The starting design is an antibody Fv of 237 residues, and modelling does not place it in any reliable position on its target, an acyl carrier protein from Hyphomicrobiales. All structures and outcomes here are computed, and no affinity has been measured.

Target sequence: MQLYNIIGKVLGVDPATLSEDSNAQNTPKWDSLRHIEVVFAMESAFHVRFTMPEIASLRNLGDIRKLLLSKNVRLNEPENQRRVA

Starting design: VH: QVQLQESGPGLVKPSETLSLTCTVSGYSIEPFYDWGWIRQPPGKGLEWIGSIFYFPFPEYNPSLKTRVTISVDTSKNQFSLKLSSVTAADTAVYYCARADVIYNRETLRAYFRDAIWGQGTMVTVSS VL: QSALTQPPSASGSPGQSVTISCTGTSSDDEDFDYVSWYQQHPGKAPKLMIYEVSKRPSGVPDRFSGSKSGNTASLTVSGLQAEDEADYYCSSYADSHRWVFGGGTKLTVL

Computed backbone of the complex, before any changes:
């Protein structure tokens, strides 16, 4: 939830429309510049720093979550993902 | 010193696919640069075709979107353009380019700055 | 058609100053914080002359200067020289998905 709210604010989209599979191909307004802004909003909000290789490996929102977890950031379970296929 | 060089056929027949490759030297293709294609018909202005920030998410000029594919081959340090169903209107000099992406961590805003351009390659669409 | 509007031509005599305008249709003034200007001589690739509205890359003479007001950016070329005769393009992004160029201005040195 916290993660989705931050990303939704940066992109200008409703956080309820986001899921772990959300990416630049399936999410309105998620382009090259907004992707960079999302990543650096994560650094700011969670007081972490990412390397360029780490940022380059991100394919979707779920990858962002995994990267934050690897930096010992505690995150809530995403509510938008209740129906995982 | 980063250099970009376009390569591909100079003559393409109508209805075929125009295919160009940009070979990058002096730098590995990586994220935080926008790798793009621009064209210029003879005697006319510059038109952005599309770009790829880093795979797999290209962005395209809406006027060309249905006909354009841009891809990256990091193992060859190349990126490419395919433009399908060409007509005489697609006759142009084609440039590849790399633009920097700049961040301001205080405002959390990003923008494109600077471009390194290839020399350009003329592609003529003719029977 | 370009979303950035430039006059198709401009001219001046050697030693004079010429200003070329670039007007956007975007409602966001922030799109104009990152306007660039390119010079193109015939048969050559465009060369970056101004970025971020008013900054010059290394090697570009200070007689090239840039500014903006609202959604209009301006390139001023002072002390005109014959070699300044070229096509000039502004660029920015109009949407988050596009790198946009103006239609170009042919500068003639009389």
């Amino acid at each position: 939830m916290q993660l989705y709210n931050i990303i939704g604010k940066v992109l200008g989209v409703d956080p309820a429309t986001l899921s772990e599979d959300s990416n630049a191909q399936n999410t309105p307004k998620w382009d090259s510049l907004r992707h960079i802004e999302v990543v650096f909003a994560m650094e700011s909000a969670f007081h972490v720093r990412f390397t360029m290789p780490e940022i380059a490996s991100l394919r979707n929102l779920g990858d962002i979550r995994k990267l934050l977890l690897s930096k010992n950031v505690r995150l809530n379970e995403p509510e938008n993902q209740r129906r995982v296929a | 010193q980063v250099q970009l060089q376009e390569s591909g056929p100079g003559l393409v027949k109508p209805s075929e696919t125009l295919s160009l490759t940009c070979t990058v030297s002096g730098y590995s293709i990586e994220p935080f640069y926008d790798w793009g294609w621009i064209r210029q018909p003879p005697g006319k202005g510059l038109e952005w075709i599309g770009s790829i920030f880093y795979f797999p998410f290209p962005e395209y000029n809406p006027s060309l979107k249905t006909r354009v594919t841009i891809s990256v081959d990091t193992s060859k340090n190349q990126f490419s353009l395919k433009l399908s169903s060409v007509t005489a209107a697609d006759t142009a000099v084609y440039y590849c380019a790399r633009a920097d992406v700049i961040y301001n961590r205080e405002t959390l805003r990003a923008y494109f700055r600077d471009a390194i351009w290839g020399q350009g390659t003329m592609v003529t669409v003719s029977s | 058609q370009s979303a950035l509007t430039q006059p198709p031509s401009a001219s001046g005599s050697p030693g004079q100053s010429v200003t070329i305008s670039c007007t956007g249709t975007s409602s966001d003034d922030e799109d104009f914080d990152y306007v660039s200007w390119y010079q193109q001589h015939p048969g050559k690739a465009p060369k970056l002359m101004i970025y971020e509205v008013s900054k010059r890359p290394s090697g570009v003479p200070d007689r090239f200067s840039g500014s903006k007001s609202g959604n209009t950016a301006s390139l001023t070329v002072s002390g005109l020289q014959a070699e300044d005769e070229a096509d000039y393009y502004c660029s920015s992004y109009a949407d988050s998905h596009r790198w946009v160029f103006g239609g170009g201005t042919k500068l003639t040195v009389l």

Numbering is sequential along each chain rather than by an antibody scheme, and binder residues are marked heavy or light. Each mutant is built on and compared with the reference, meaning the best design so far, which at first is the starting design.

Introducing heavy F32Y/F112L is predicted to decrease affinity for the target. The first change adds a hydroxyl to a ring in CDR-H1, and the second trades a ring for a branched aliphatic side chain in CDR-H3. Neither this mutant nor the starting design docks convincingly, so contacts cannot explain the difference. Both changes are dropped.

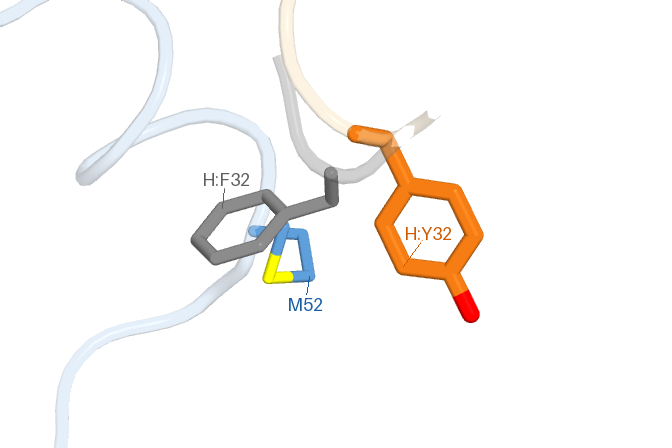
Heavy F32Y near target M52, with the old binder laid onto the new pose, the old side chain in gray, the new one in orange and target residues in blue. Each close-up shows one of several predicted models, with close polar atoms joined by dashes; the discussion ignores those that don't recur across predictions.

For the heavy F53L/light W99Q mutant, we'd expect binding to be stronger than the reference's. The binder now takes up a well-defined position, with heavy L53 in CDR-H2 resting against target S32 and I36. Light Q99, in CDR-L3, makes no lasting contact. Leucine plausibly fits beside the isoleucine better than a rigid ring does, but removing the bulky tryptophan could also help indirectly, so the credit belongs to the pair. This mutant becomes the reference.

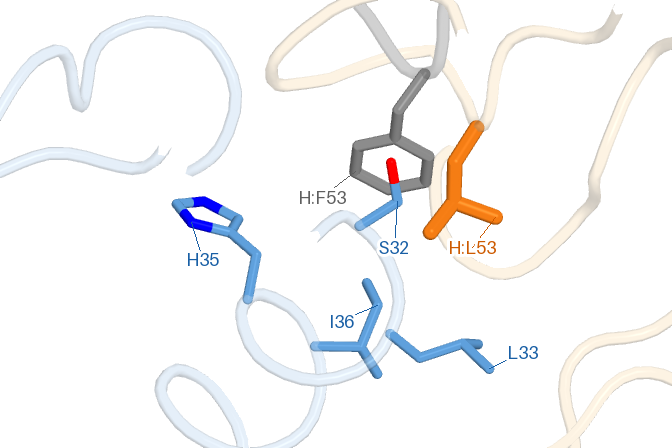
Heavy F53L with target S32, L33, H35 and I36.

The binder bearing heavy P31F/L53D is predicted to engage the target far less tightly than the reference does. In the reference, heavy P31 in CDR-H1 lies against target M52, and heavy L53 against target S32 and I36. The mutant has no dependable pose. A carboxylate is a poor partner for isoleucine, and replacing proline with phenylalanine both frees the backbone and adds bulk, so either change could be responsible. Neither is kept.

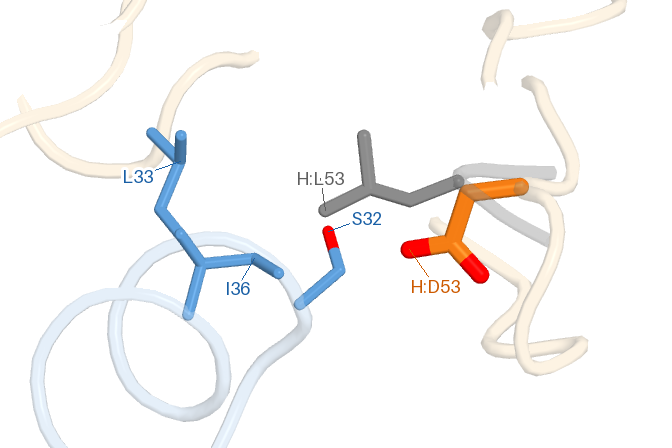
Heavy L53D with target S32, L33 and I36.

Introducing heavy Y103N lowers the predicted affinity. The tyrosine, in CDR-H3, lies across target E37 and F40, which are about one turn apart on a helix. With asparagine in its place, the docking becomes uncertain. A short polar amide probably cannot cover the face that the aromatic ring covers, particularly the phenylalanine. The reference keeps its tyrosine.

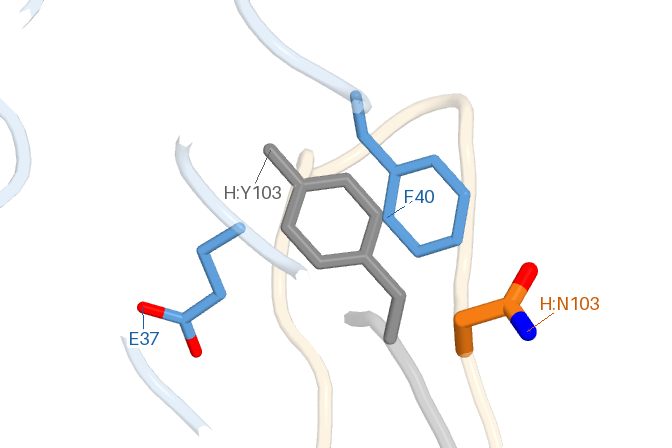
Heavy Y103N with target E37 and F40.

With heavy L53I/Y103G, we'd expect weaker binding than the reference's. Again the model cannot place the binder with confidence. Glycine removes the ring that meets target E37 and F40 and makes CDR-H3 more flexible, while isoleucine moves the branch point of the side chain facing target S32 and I36. The previous mutant makes the missing ring a likely cause, which leaves the effect of isoleucine unknown. Both changes are set aside.

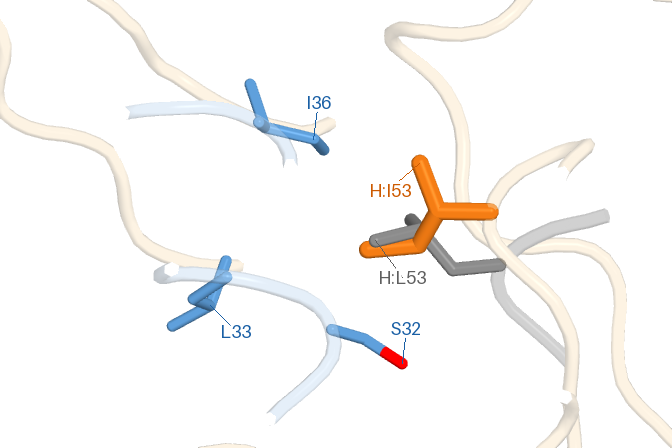
Heavy L53I with target S32, L33 and I36.

The binder carrying heavy R109Y is modelled to hold the target far less tightly than the reference does. This CDR-H3 arginine forms a salt bridge with target E37, although it also sits near the like charge of target R34. Tyrosine removes both the attraction and the repulsion, and no clear pose remains. The salt bridge appears to be worth more than the nearby positive charge costs, so the arginine stays.

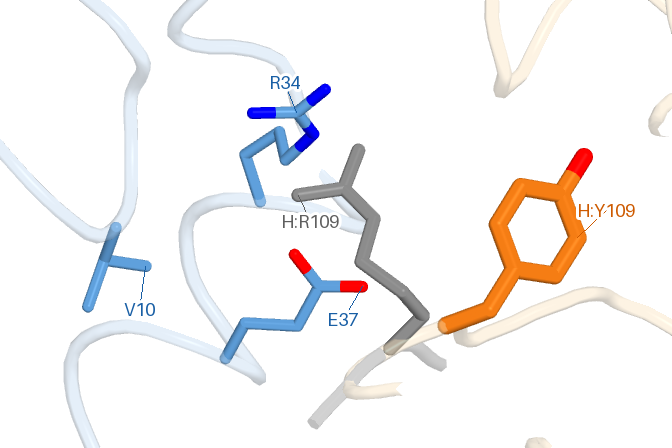
Heavy R109Y with target V10, R34 and E37.

Putting in heavy R109T is predicted to decrease affinity. This time the binder stays docked, but the short, neutral threonine only grazes target E37 where arginine paired with it. Elsewhere, heavy Y54 gains a hydrogen bond to the backbone of target I55, which evidently does not make up the loss. Both a large and a small neutral side chain fall short here, pointing to a need for charge and reach. The reference is unchanged.

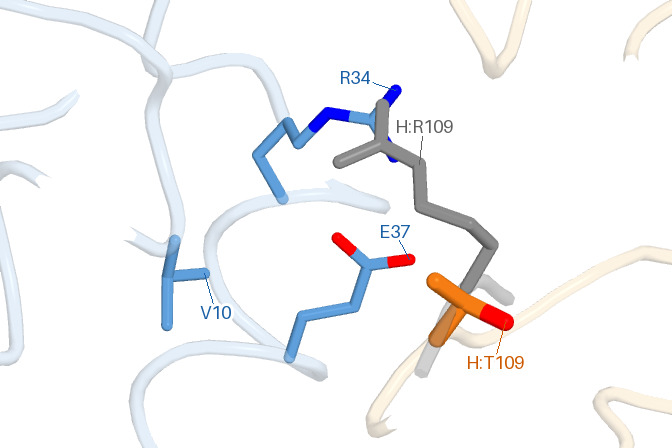
Heavy R109T with target V10, R34 and E37.

For heavy Y54L/L108A, binding is expected to be stronger than the reference's. Heavy Y54 in CDR-H2 has no consistent contact in the reference, whereas leucine settles against target S32 and H35. Heavy position 108 in CDR-H3 only brushes target E37, whether it holds leucine or alanine. CDR-H1 also adjusts, with heavy F32 picking up target A56 and heavy P31 leaving target M52. The new leucine packing is the most visible explanation, though the changes are not tested separately. Both are carried forward in the new reference.

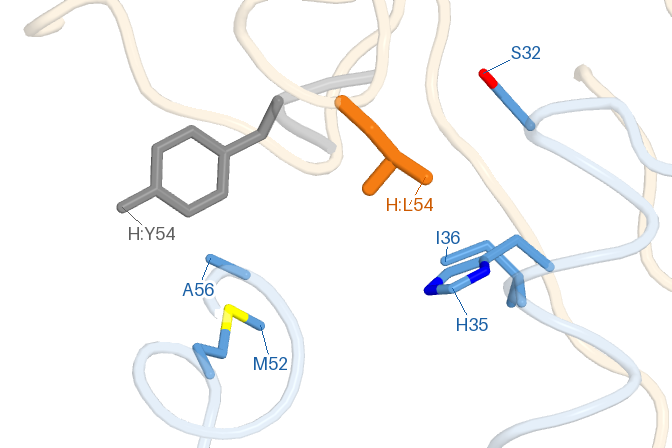
Heavy Y54L with target S32, H35, I36, M52 and A56.

The binder bearing heavy Y103K is predicted to grip the target far less tightly than the reference does. Lysine might seem a good match for target E37, but it finds no stable partner, and the tyrosine's packing on target E37 and F40 is gone. Other contacts rearrange: heavy A110 moves from target I36 to L33, heavy L53 gains target I36, heavy F32 loses target A56, and heavy E59 draws away from the like charge of target D31. Together with the asparagine result, this suggests that the site needs a broad packing surface that a positive charge cannot replace. The change is discarded.

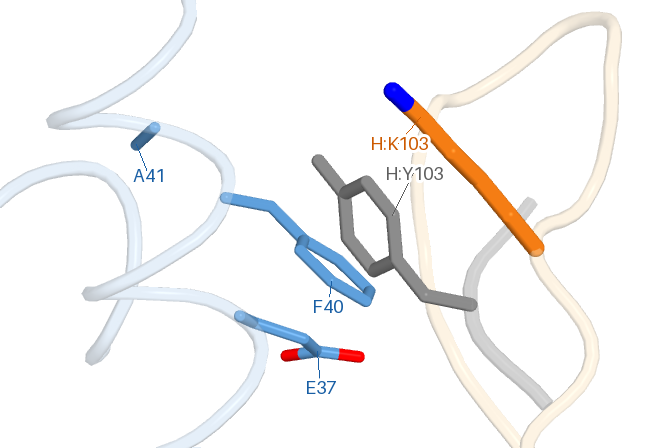
Heavy Y103K with target E37, F40 and A41.

Introducing heavy R109Y/light H97A reduces the computed affinity. The complex keeps a defined pose in this background, but the tyrosine makes only glancing contact with target E37 and the salt bridge is lost. In CDR-L3, light A97 sits against target D31 as the histidine does. Heavy L54 comes off target S32 and H35, and heavy F32 trades target A56 for F40, while heavy P31 gains target M52 and heavy L53 gains target I36. The drop fits the earlier losses of this arginine. It is milder than with heavy R109Y alone, but the reference has changed since then, so the alanine cannot be credited. Neither change is retained.

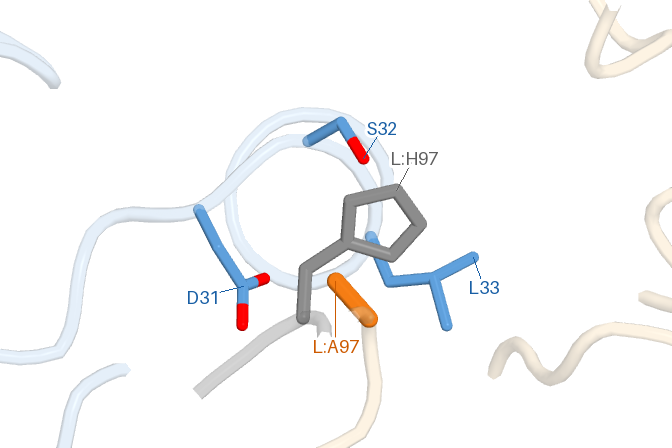
Light H97A with target D31, S32 and L33.

For the heavy R105I mutant, we'd expect weaker binding than the reference's. This CDR-H3 arginine pairs with target E43, close to the like charge of target R49. Isoleucine makes no persistent contact, and the binder shifts on the target. Heavy A110 gains target L33 and light S96 hydrogen-bonds to target D31, while heavy F32 loses target A56 and heavy E59 moves away from target D31. As at heavy 109, the salt bridge seems to outweigh the neighbouring repulsion, and it may also help fix the binder's orientation. The arginine remains.

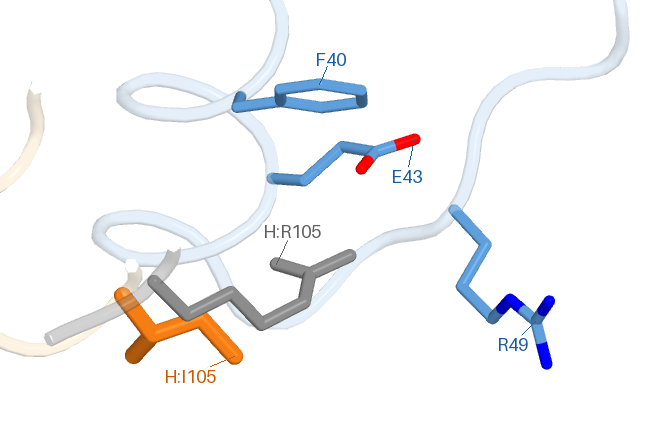
Heavy R105I with target F40, E43 and R49.

The binder with heavy A110V is predicted to engage the target far less tightly than the reference does. The CDR-H3 alanine nestles against target I36 and E37, and its backbone hydrogen-bonds to that glutamate. With valine, the binder no longer docks reliably. Where the backbone comes this close to the target, even a small branched side chain is probably enough to push the loop away. Alanine is kept.

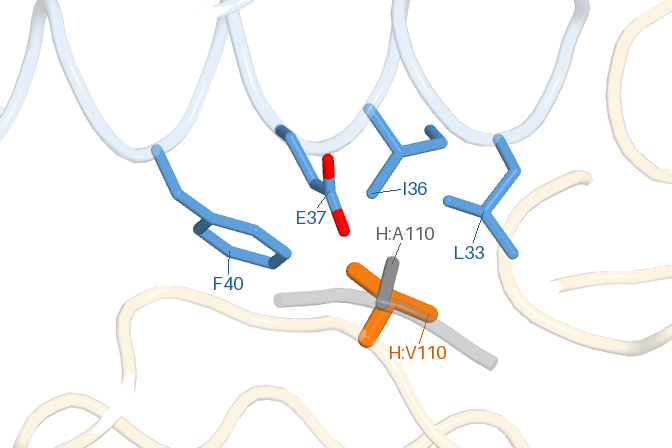
Heavy A110V with target L33, I36, E37 and F40.

Introducing heavy L54Q sharply decreases the predicted affinity. The leucine's packing on target S32 and H35 gives way to a complex with no settled pose. Although serine and histidine are polar, glutamine does not suit them here, perhaps because its amide would give up water without finding good hydrogen bonds. Since tyrosine also fails to make steady contact in the earlier reference, a compact nonpolar side chain looks like the best fit. The reference keeps leucine.

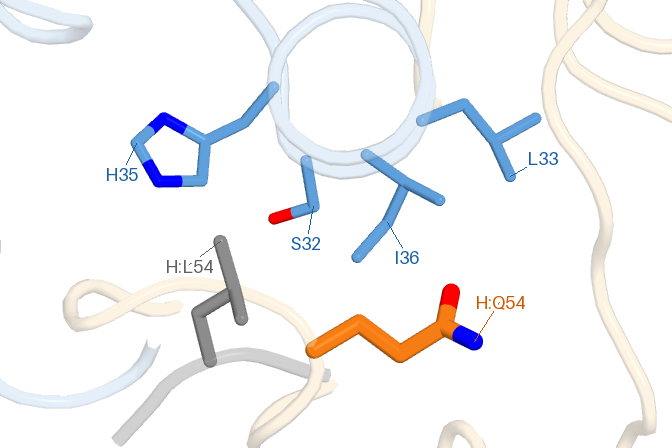
Heavy L54Q with target S32, L33, H35 and I36, the mutant laid onto the earlier design's pose.

With heavy F32L, binding is expected to be stronger than the reference's. The phenylalanine touches target I36, M52, I55 and A56, while leucine keeps only target M52 and I55. The contacts alone therefore do not explain the gain. One possibility is that a smaller, more flexible side chain sits more comfortably on this hydrophobic patch and lets the neighbouring loops seat better. This mutant becomes the reference.

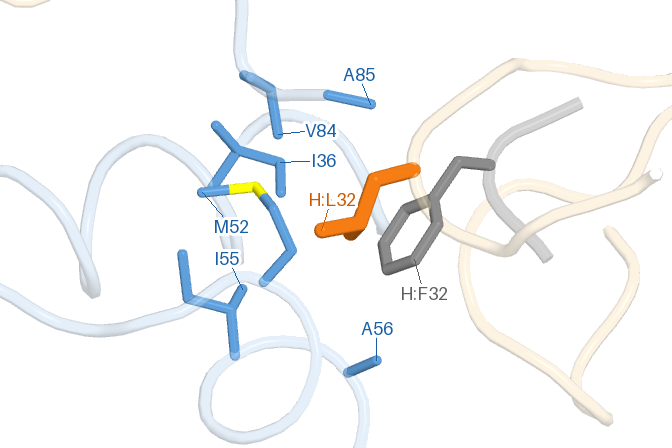
Heavy F32L with target I36, M52, I55, A56, V84 and A85.

The binder bearing light H97R is modelled to engage the target less tightly than the reference does. In the current reference the histidine just skims target D31 and L33. Arginine forms no salt bridge with the aspartate and holds no other contact, although heavy R105 gains some packing on target F40. Such small differences leave the cause unclear, and the change is not adopted.

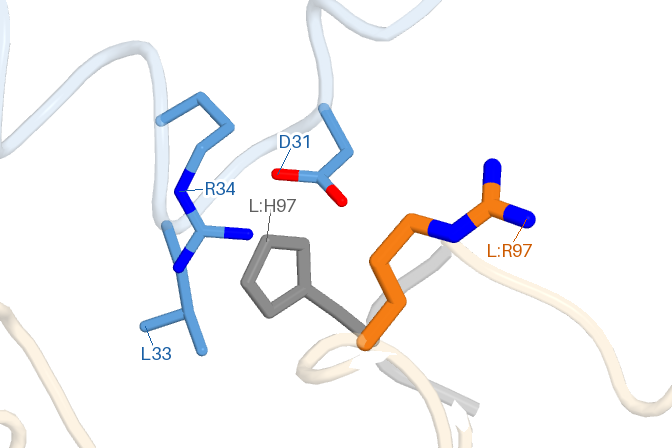
Light H97R with target D31, L33 and R34.

The best design overall carries heavy F32L/F53L/Y54L/L108A and light W99Q. It has a confidently modelled interface and is predicted to bind far more strongly than the starting design.

Final design: VH: QVQLQESGPGLVKPSETLSLTCTVSGYSIEPLYDWGWIRQPPGKGLEWIGSILLFPFPEYNPSLKTRVTISVDTSKNQFSLKLSSVTAADTAVYYCARADVIYNRETARAYFRDAIWGQGTMVTVSS VL: QSALTQPPSASGSPGQSVTISCTGTSSDDEDFDYVSWYQQHPGKAPKLMIYEVSKRPSGVPDRFSGSKSGNTASLTVSGLQAEDEADYYCSSYADSHRQVFGGGTKLTVL

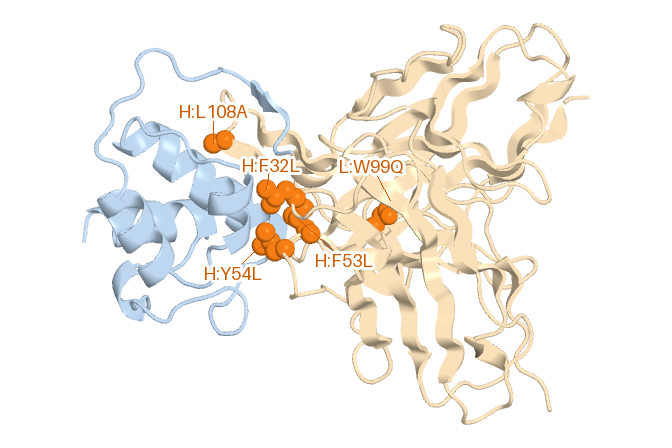
The whole final complex, with the target in pale blue, the binder in pale orange and the side chains that differ from the start as orange spheres.

The predictions favor a binder whose heavy chain covers the target's helical stretch from S32 to E43 and the nearby patch of M52, I55 and A56. CDR-H3 needs a broad ring at heavy 103 over target E37 and F40, a side chain as small as alanine at heavy 110 against target I36 and E37, and arginines at heavy 105 and 109 to pair with target E43 and E37. In CDR-H1 and CDR-H2, the favored side chains are medium-sized and nonpolar: leucine at heavy 32 on target M52 and I55, at heavy 54 on target S32 and H35, and at heavy 53 on target S32, though heavy 53 is never varied alone.

Further contacts, whose individual worth is untested, come from heavy P31 on target A56, heavy F57 on target Q25, heavy V101 on target I36 and heavy F112 on target L33. Heavy E59 also hydrogen-bonds to target S32 despite the nearby negative charge of target D31.

The predictions argue against added bulk at heavy 110, a polar amide at heavy 54, loss of the ring at heavy 103, and neutralising either arginine to escape target R34 or R49. They also give no support to adding a positive charge merely because an acidic target residue is close, as neither lysine at heavy 103 nor arginine at light 97 forms the salt bridge that proximity would suggest.